Designing a nanobody against a RelE/ParE family toxin

The target is a type II toxin-antitoxin system RelE/ParE family toxin from Lacticaseibacillus, possibly a single domain of it.

Target sequence: MEIRFSSRKLARQLLDQSMRVRAFGWVRARRLAMRLDELTAAETLHEISRYPPVRLHILIGDRAGLCAVDVTANWRLVFAGANDYGVRTTDDAVTTKVLLIAVEDYH

Starting nanobody, numbered sequentially along the chain: QVKLEESGGGSVQAGGSLRLSCAASGHDVVILLMGWFRQVPGKEREGVARIAHLSGRTWYADSVRDRFTISQDNAKNTVYLQMNSLKLEDTAIYYCTLKYVYLDDSPEPPLVWGQGTQVTVSS

Predicted complex (target, then binder):
Amino acid sequence: MEIRFSSRKLARQLLDQSMRVRAFGWVRARRLAMRLDELTAAETLHEISRYPPVRLHILIGDRAGLCAVDVTANWRLVFAGANDYGVRTTDDAVTTKVLLIAVEDYH
Amino acid sequence: QVKLEESGGGSVQAGGSLRLSCAASGHDVVILLMGWFRQVPGKEREGVARIAHLSGRTWYADSVRDRFTISQDNAKNTVYLQMNSLKLEDTAIYYCTLKYVYLDDSPEPPLVWGQGTQVTVSS
Repeated sequence: MEIRFSSRKLARQLLDQSMRVRAFGWVRARRLAMRLDELTAAETLHEISRYPPVRLHILIGDRAGLCAVDVTANWRLVFAGANDYGVRTTDDAVTTKVLLIAVEDYH
Repeated sequence: QVKLEESGGGSVQAGGSLRLSCAASGHDVVILLMGWFRQVPGKEREGVARIAHLSGRTWYADSVRDRFTISQDNAKNTVYLQMNSLKLEDTAIYYCTLKYVYLDDSPEPPLVWGQGTQVTVSS
């Protein structure tokens, strides 16, 4: 899929190995590299696993319309999906574009 | 702009080997995915192999699995396709492809295609 970043800081943290390790630690940095490569290599979001360890899911409440994948048990990568026309969607079969928003700790 | 330089194509007898190279050049870019497509005239392009730059994970078409090997030299932004045990059906135009991003919050980069290199397998 096409990958974009919500900020330059996030892009550097996710794309540069030493910055990734500094920001998130060794284990999370390794998992983030795997998640990024999986998102990049997939044609649509439908190809991303809904099972552990990836566990693609849609967020609810205040974050409705956003998606997440697991990094570790307590950490996730949050993003928005869009179709070929750049229209925001949660239909993973037509999601071809990803805007990466945050790496965050959650319960 | 990122540019692709392809090399290593040509003619070979069936059972022979060729090594394709593709070098990416450009400033302030991070490569995410490199790969190879091929096209027989009158048919649709098919994916051959691809490599994810962050993890080194590879993918192969079933028709080339165990015969072709994709590898990368991240220091040179170069990908290689080692093609062994070549068959007549491997005759095609091979295109290098690249997906990348800018670090400066630029809009999404276009998928870049090489000019293509002919591979011809004869008996």

All structures and changes in binding described here are computed by a model, not measured.

The first round makes Val101Ser and Asp105Tyr in the binder's CDR3, and predicted affinity decreases. Val101 rests against the target's Leu15, whereas the smaller, polar serine only grazes Leu15 and Phe5. Asp105 brushes the target's Phe5, Ser7 and Arg8, and tyrosine finds no lasting partner. Losing the hydrophobic contact is a plausible cause, though either change could be responsible. The starting design remains the reference, the best design so far.

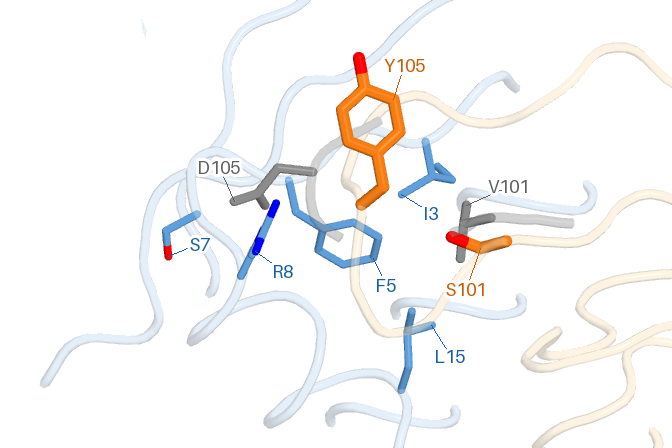
Val101Ser and Asp105Tyr near the target's Phe5, Arg8 and Leu15, with old side chains gray, new ones orange and target residues blue. In every panel, a dashed line is a polar contact in that particular model; the discussion ignores those that don't recur across predictions.

Next come Leu54Pro and Arg57Tyr in CDR2, and the design is far less likely to bind, by the model. It can no longer be placed reliably on the target. In the reference, Leu54 lies against the target's Ala33, Leu36 and Asp37 and hydrogen-bonds to Asp37 through its backbone, while Arg57 only skims Glu38. Proline lacks a backbone NH and restricts the loop's shape, making it the likelier culprit. Neither change is kept.

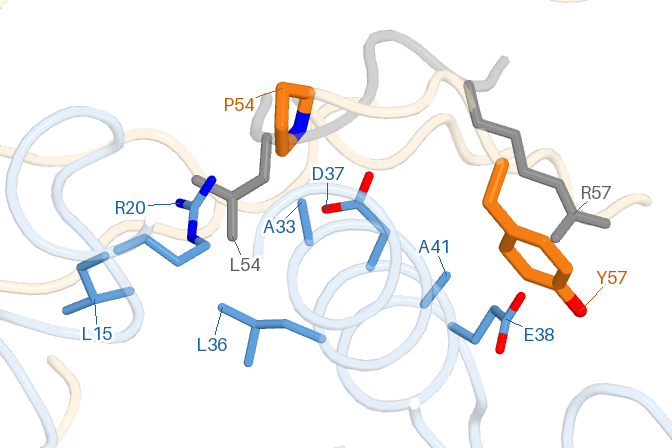
Leu54Pro and Arg57Tyr beside the target's Ala33, Leu36, Asp37 and Glu38.

Leu32Thr in CDR1, with Asp104Trp and Glu108Phe in CDR3, gives a much poorer predicted binder, again without a trustworthy complex. Before the changes, Leu32 contacts the target's Thr40, Asp104 grazes Arg8, and Glu108 sits against the like-charged Glu2. Shortening the leucine or adding bulky rings could each disturb the fit. All three changes are discarded.

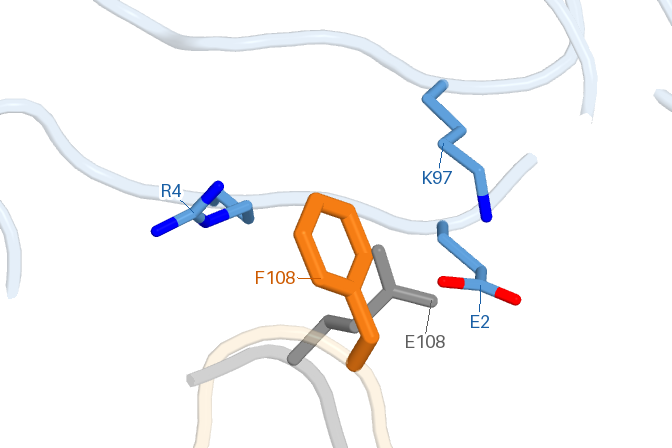
Glu108Phe with the target's Glu2, Arg4 and Lys97.

With Arg57Ser, Glu108Val and Pro109Ser, the modelled interaction gets stronger. Val108 nestles against the target's Ile3 and forms a backbone-to-backbone hydrogen bond with it, and the repulsion from Glu2 is gone. Valine favors extended backbones, so it may suit this target strand, although the round does not isolate it. Neither new serine has a steady partner. Elsewhere, the binder's Leu33 gains contact with the target's Ala41, while its Arg50 loses a hydrogen bond there and its Val30 leaves Leu15. This design becomes the reference.

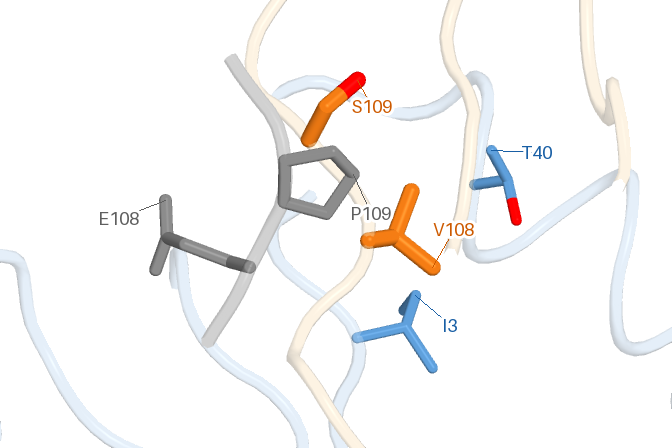
Glu108Val and Pro109Ser by the target's Ile3 and Thr40, with the old binder laid onto the new pose.

Val30Gln in CDR1 and Ala52Ile in CDR2 are expected to hurt badly, and the model settles on no dependable arrangement. Val30 has no stable contact in the reference, but Ala52 sits directly against the target's Asp37. A branched isoleucine may not fit where a methyl group does. The pair is dropped.

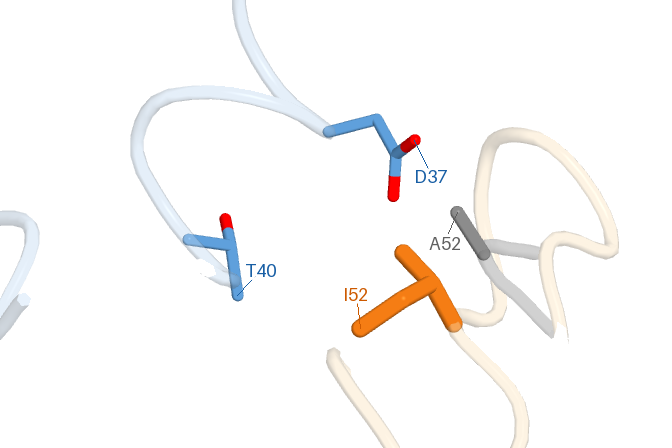
Ala52Ile next to the target's Asp37 and Thr40.

The following round makes Asp104Tyr and Asp105Gly, and predicted affinity increases. Tyr104 touches the target's Arg8 as lightly as the aspartate did, Gly105 merely skims Phe5 and Ala11, and the binder's Leu103 loses its contact with Leu15. These contacts do not explain the gain. Glycine may let CDR3 bend more comfortably, or the aspartates may have been costly to strip of water. Both changes join the reference.

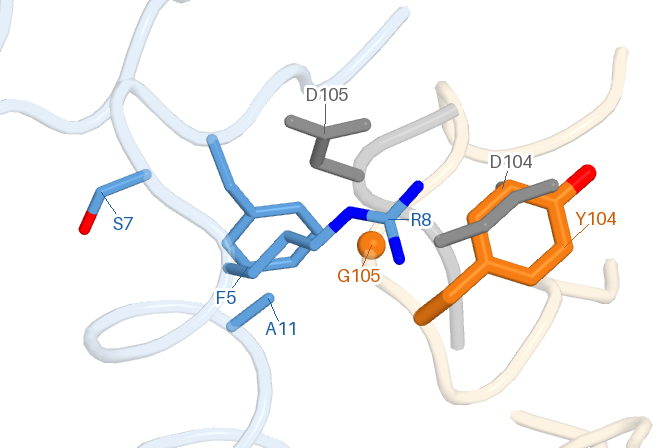
Asp104Tyr and Asp105Gly near the target's Phe5, Ser7, Arg8 and Ala11.

Leu33Phe, Lys99Trp and Gly105Phe together make the modelled interaction far weaker, with no credible placement of the binder. In the reference, Leu33 contacts the target's Ala41, and Lys99 lies along Thr40 and hydrogen-bonds to its backbone. Tryptophan is unlikely to reproduce that bond, and all three rings demand extra room, including where Gly105 passes Phe5 and Ala11. The reference stands.

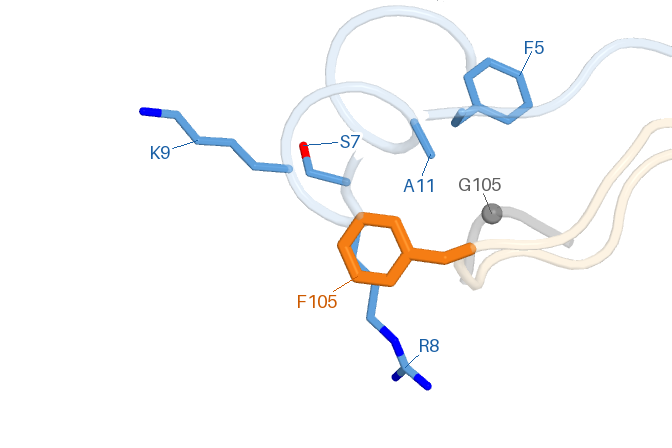
Gly105Phe near the target's Phe5, Arg8 and Ala11, with the variant laid onto the earlier design's pose.

Gly105Phe is then tried alone and yields a poorer predicted binder. The ring settles against the target's Arg8, and the binder's Leu32 picks up Leu15, so added contact is no guarantee of improvement. Glycine's small size or backbone freedom probably matters more here, and it stays. This loss is milder than the previous one, suggesting that Leu33Phe, Lys99Trp or both also did damage.

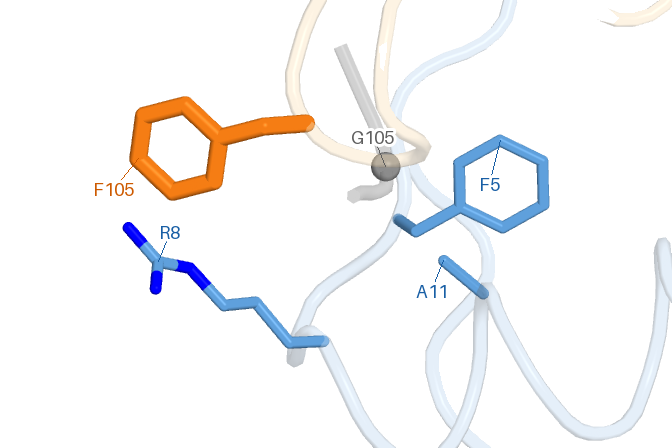
Gly105Phe with the target's Phe5, Arg8 and Ala11.

After Leu54Ile, Lys99Asp and Tyr102Phe, predicted affinity falls steeply and the binder's position becomes uncertain. Isoleucine branches closer to the backbone than leucine and may fit poorly against the target's Ala33, Leu36 and Asp37. Aspartate cannot donate lysine's hydrogen bond to the Thr40 backbone. Tyr102, which only brushes Leu15, seems a less likely cause. None of the changes is retained.

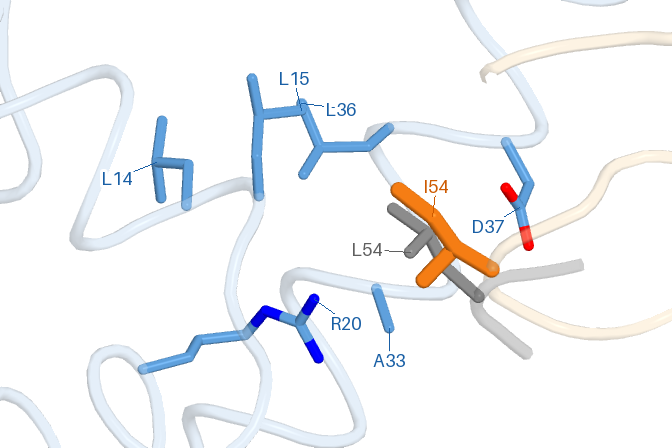
Leu54Ile among the target's Leu14, Leu15, Arg20, Ala33, Leu36 and Asp37.

The pair Leu33Asp and Val108Leu is much less likely to bind, by the model. Asp33 gives up the leucine's contact with the target's Ala41. Leu108 loses valine's backbone bond and close fit with Ile3, and only grazes Met1, Ile3 and Thr40. The binder's Lys99 also lets go of Thr40, and its Leu54 loses the backbone bond to Asp37. A charge facing a largely nonpolar patch may have unsettled the interface, as may the reshaped side chain at 108. Both changes are rejected.

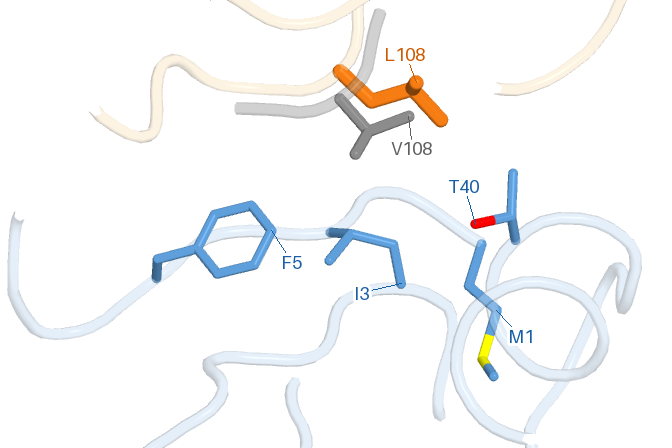
Val108Leu near the target's Met1, Ile3, Phe5 and Thr40.

Leu32Asn with Tyr102Val is expected to hurt severely, and no convincing complex emerges. In the reference, Leu32 leans on the target's Thr40, while Tyr102 has just a glancing contact with Leu15. This is the second polar replacement of Leu32 to accompany a large loss, which hints that the position needs a hydrophobic side chain, though neither was tested alone. The reference is unchanged.

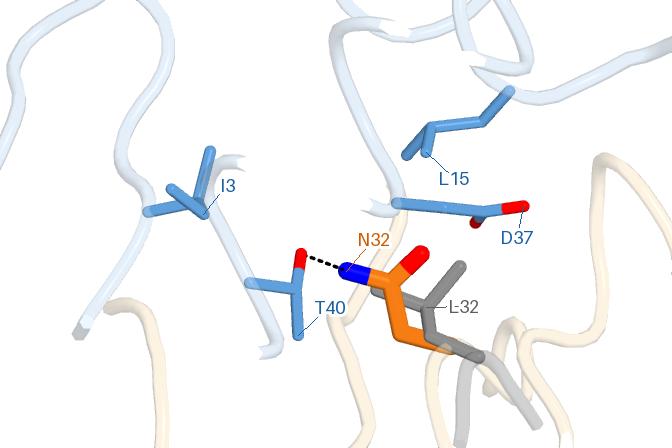
Leu32Asn with the target's Ile3, Leu15, Asp37 and Thr40.

Ser55Tyr and Tyr102Ser leave predicted affinity about the same. Ser55 touches the target's Met34 and hydrogen-bonds to Asp37 through both side chain and backbone. Tyrosine keeps the backbone bond, trades the other for one to Arg30, and spreads over Arg30, Ala33 and Met34. The binder's Gly56 and Ser57 add backbone bonds to Asp37, but its Lys99 loses close contact with Thr40, and Ser102 has no steady partner. Gains and losses may cancel, and the changes are not adopted. Since serine is tolerated at 102, suspicion for the previous round falls more on Leu32Asn.

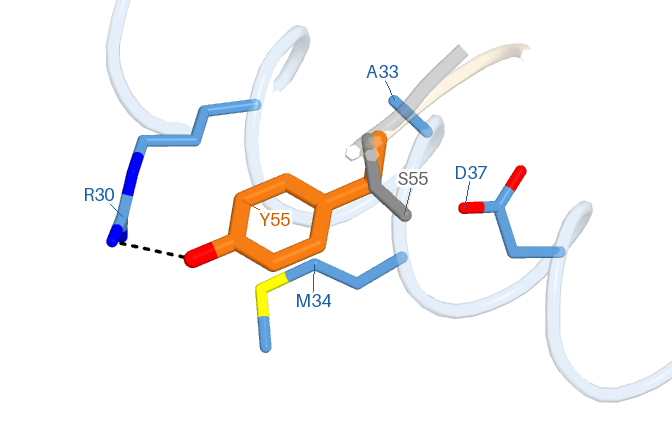
Ser55Tyr beside the target's Arg30, Ala33, Met34 and Asp37.

Ala52Gly and Pro110Tyr produce a better predicted binder. Gly52 touches the target's Asp37 more lightly than alanine did, and neither residue at 110 has a lasting contact, so the benefit is probably indirect. The interface shifts: the binder's Leu103 gains a backbone hydrogen bond to Arg8, its Leu33 reaches Thr40 and its Val30 returns to Leu15, while its Val108 loses the backbone bond to Ile3. Removing a methyl group or a rigid proline may let the loops resettle. Both changes are carried forward.

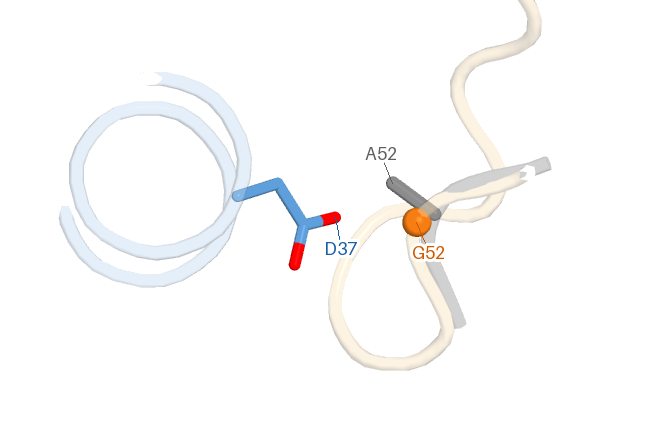
Ala52Gly next to the target's Asp37.

His53Tyr, a single change in CDR2, makes the modelled interaction stronger. Both rings only skim the target's Asp37, and the binder's Val30 slips off Leu15, so the contacts offer no explanation. Tyrosine might support the loop that presents Leu54 and Ser55. It enters the reference.

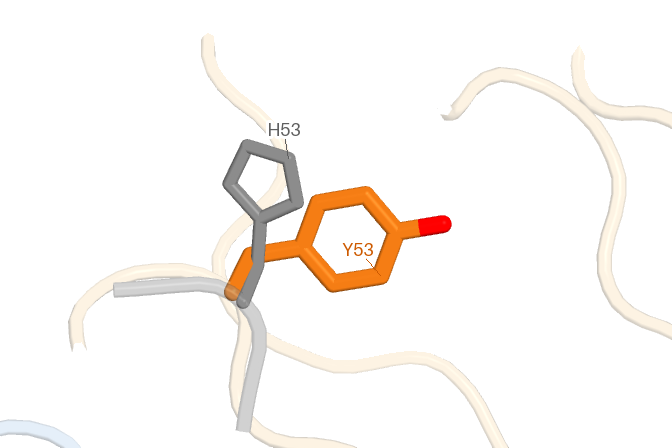
His53Tyr, with no target residue close enough to be drawn.

With Leu54Tyr alone, predicted affinity decreases sharply. Leu54 now fits among the target's Leu15, Ala33 and Leu36 while its backbone bonds to Asp37. Tyrosine still contacts Ala33 and Leu36 and gains a hydrogen bond to the Leu15 backbone, but the bond to Asp37 is lost. So are the backbone bonds from the binder's Tyr102 and Leu103 to Arg8. The longer side chain seems to push the binder out of position. Together with the proline and isoleucine rounds, this suggests a site that needs leucine's particular shape, and leucine stays.

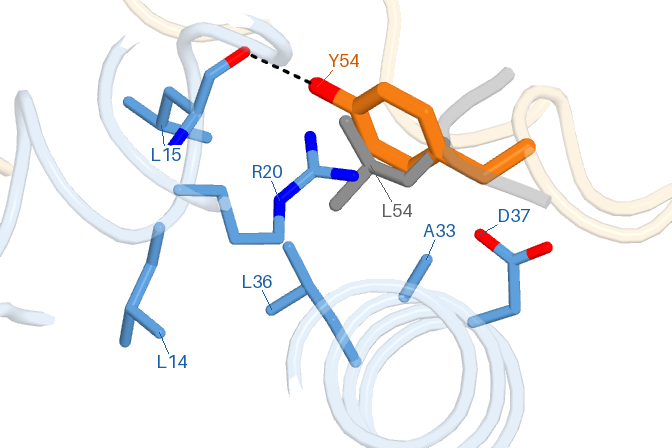
Leu54Tyr among the target's Leu14, Leu15, Arg20, Ala33, Leu36 and Asp37.

Ser106Asp in CDR3 makes no clear difference to predicted affinity. Serine hydrogen-bonds to the target's Arg4, whereas aspartate only grazes Arg8, and the binder's Tyr102 and Leu103 lose their backbone bonds to Arg8. General attraction to the nearby arginines may offset these losses, but no salt bridge appears. Ser106 is retained.

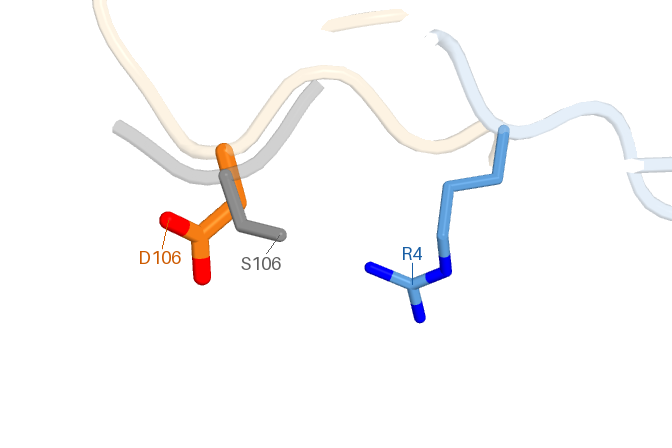
Ser106Asp with the target's Arg4.

The best design overall is the reference reached with His53Tyr, which also carries Ala52Gly, Arg57Ser, Asp104Tyr, Asp105Gly, Glu108Val, Pro109Ser and Pro110Tyr. It is a far better predicted binder than the starting nanobody, and its interface is modelled with confidence.

Final sequence: QVKLEESGGGSVQAGGSLRLSCAASGHDVVILLMGWFRQVPGKEREGVARIGYLSGSTWYADSVRDRFTISQDNAKNTVYLQMNSLKLEDTAIYYCTLKYVYLYGSPVSYLVWGQGTQVTVSS

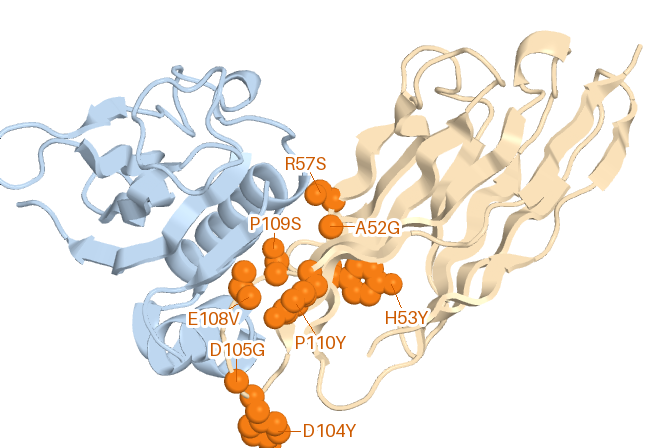
The whole final complex, with the target pale blue, the binder pale orange and side chains that differ from the start as orange spheres.

The predictions favor a binder that grips both the target's helices and its N-terminal strand. On the helices, the best-supported requirement is leucine at binder position 54, set among the target's Leu15, Ala33 and Leu36. Beside it, Ser55 hydrogen-bonds to Asp37, though tyrosine appears tolerable. Aliphatic Leu32 and Leu33 cover the target's Thr40 and Ala41, the binder's Arg50 also rests on Ala41, Lys99 supplies a long donor to the Thr40 backbone, and Val101 covers Leu15. Tyrosine is favored at binder position 53, and a small residue seems best at 52.

Along the strand and nearby Arg8, the target mostly takes backbone hydrogen bonds from CDR3. The binder's Pro107 and Ser109 pair with Phe5 and Ile3, and the backbones of Tyr102, Leu103 and Gly105 engage Arg8. The predictions favor glycine over phenylalanine at 105 and, less certainly, a compact, uncharged valine at 108, next to the target's Glu2 and Arg4. They argue most directly against aromatic rings at binder positions 54 and 105. On the weaker evidence of combined changes, they also discourage polar residues at 32, 33 and 101, extra bulk at 33 and 52, replacing Lys99, and an acidic side chain facing the target's Glu2.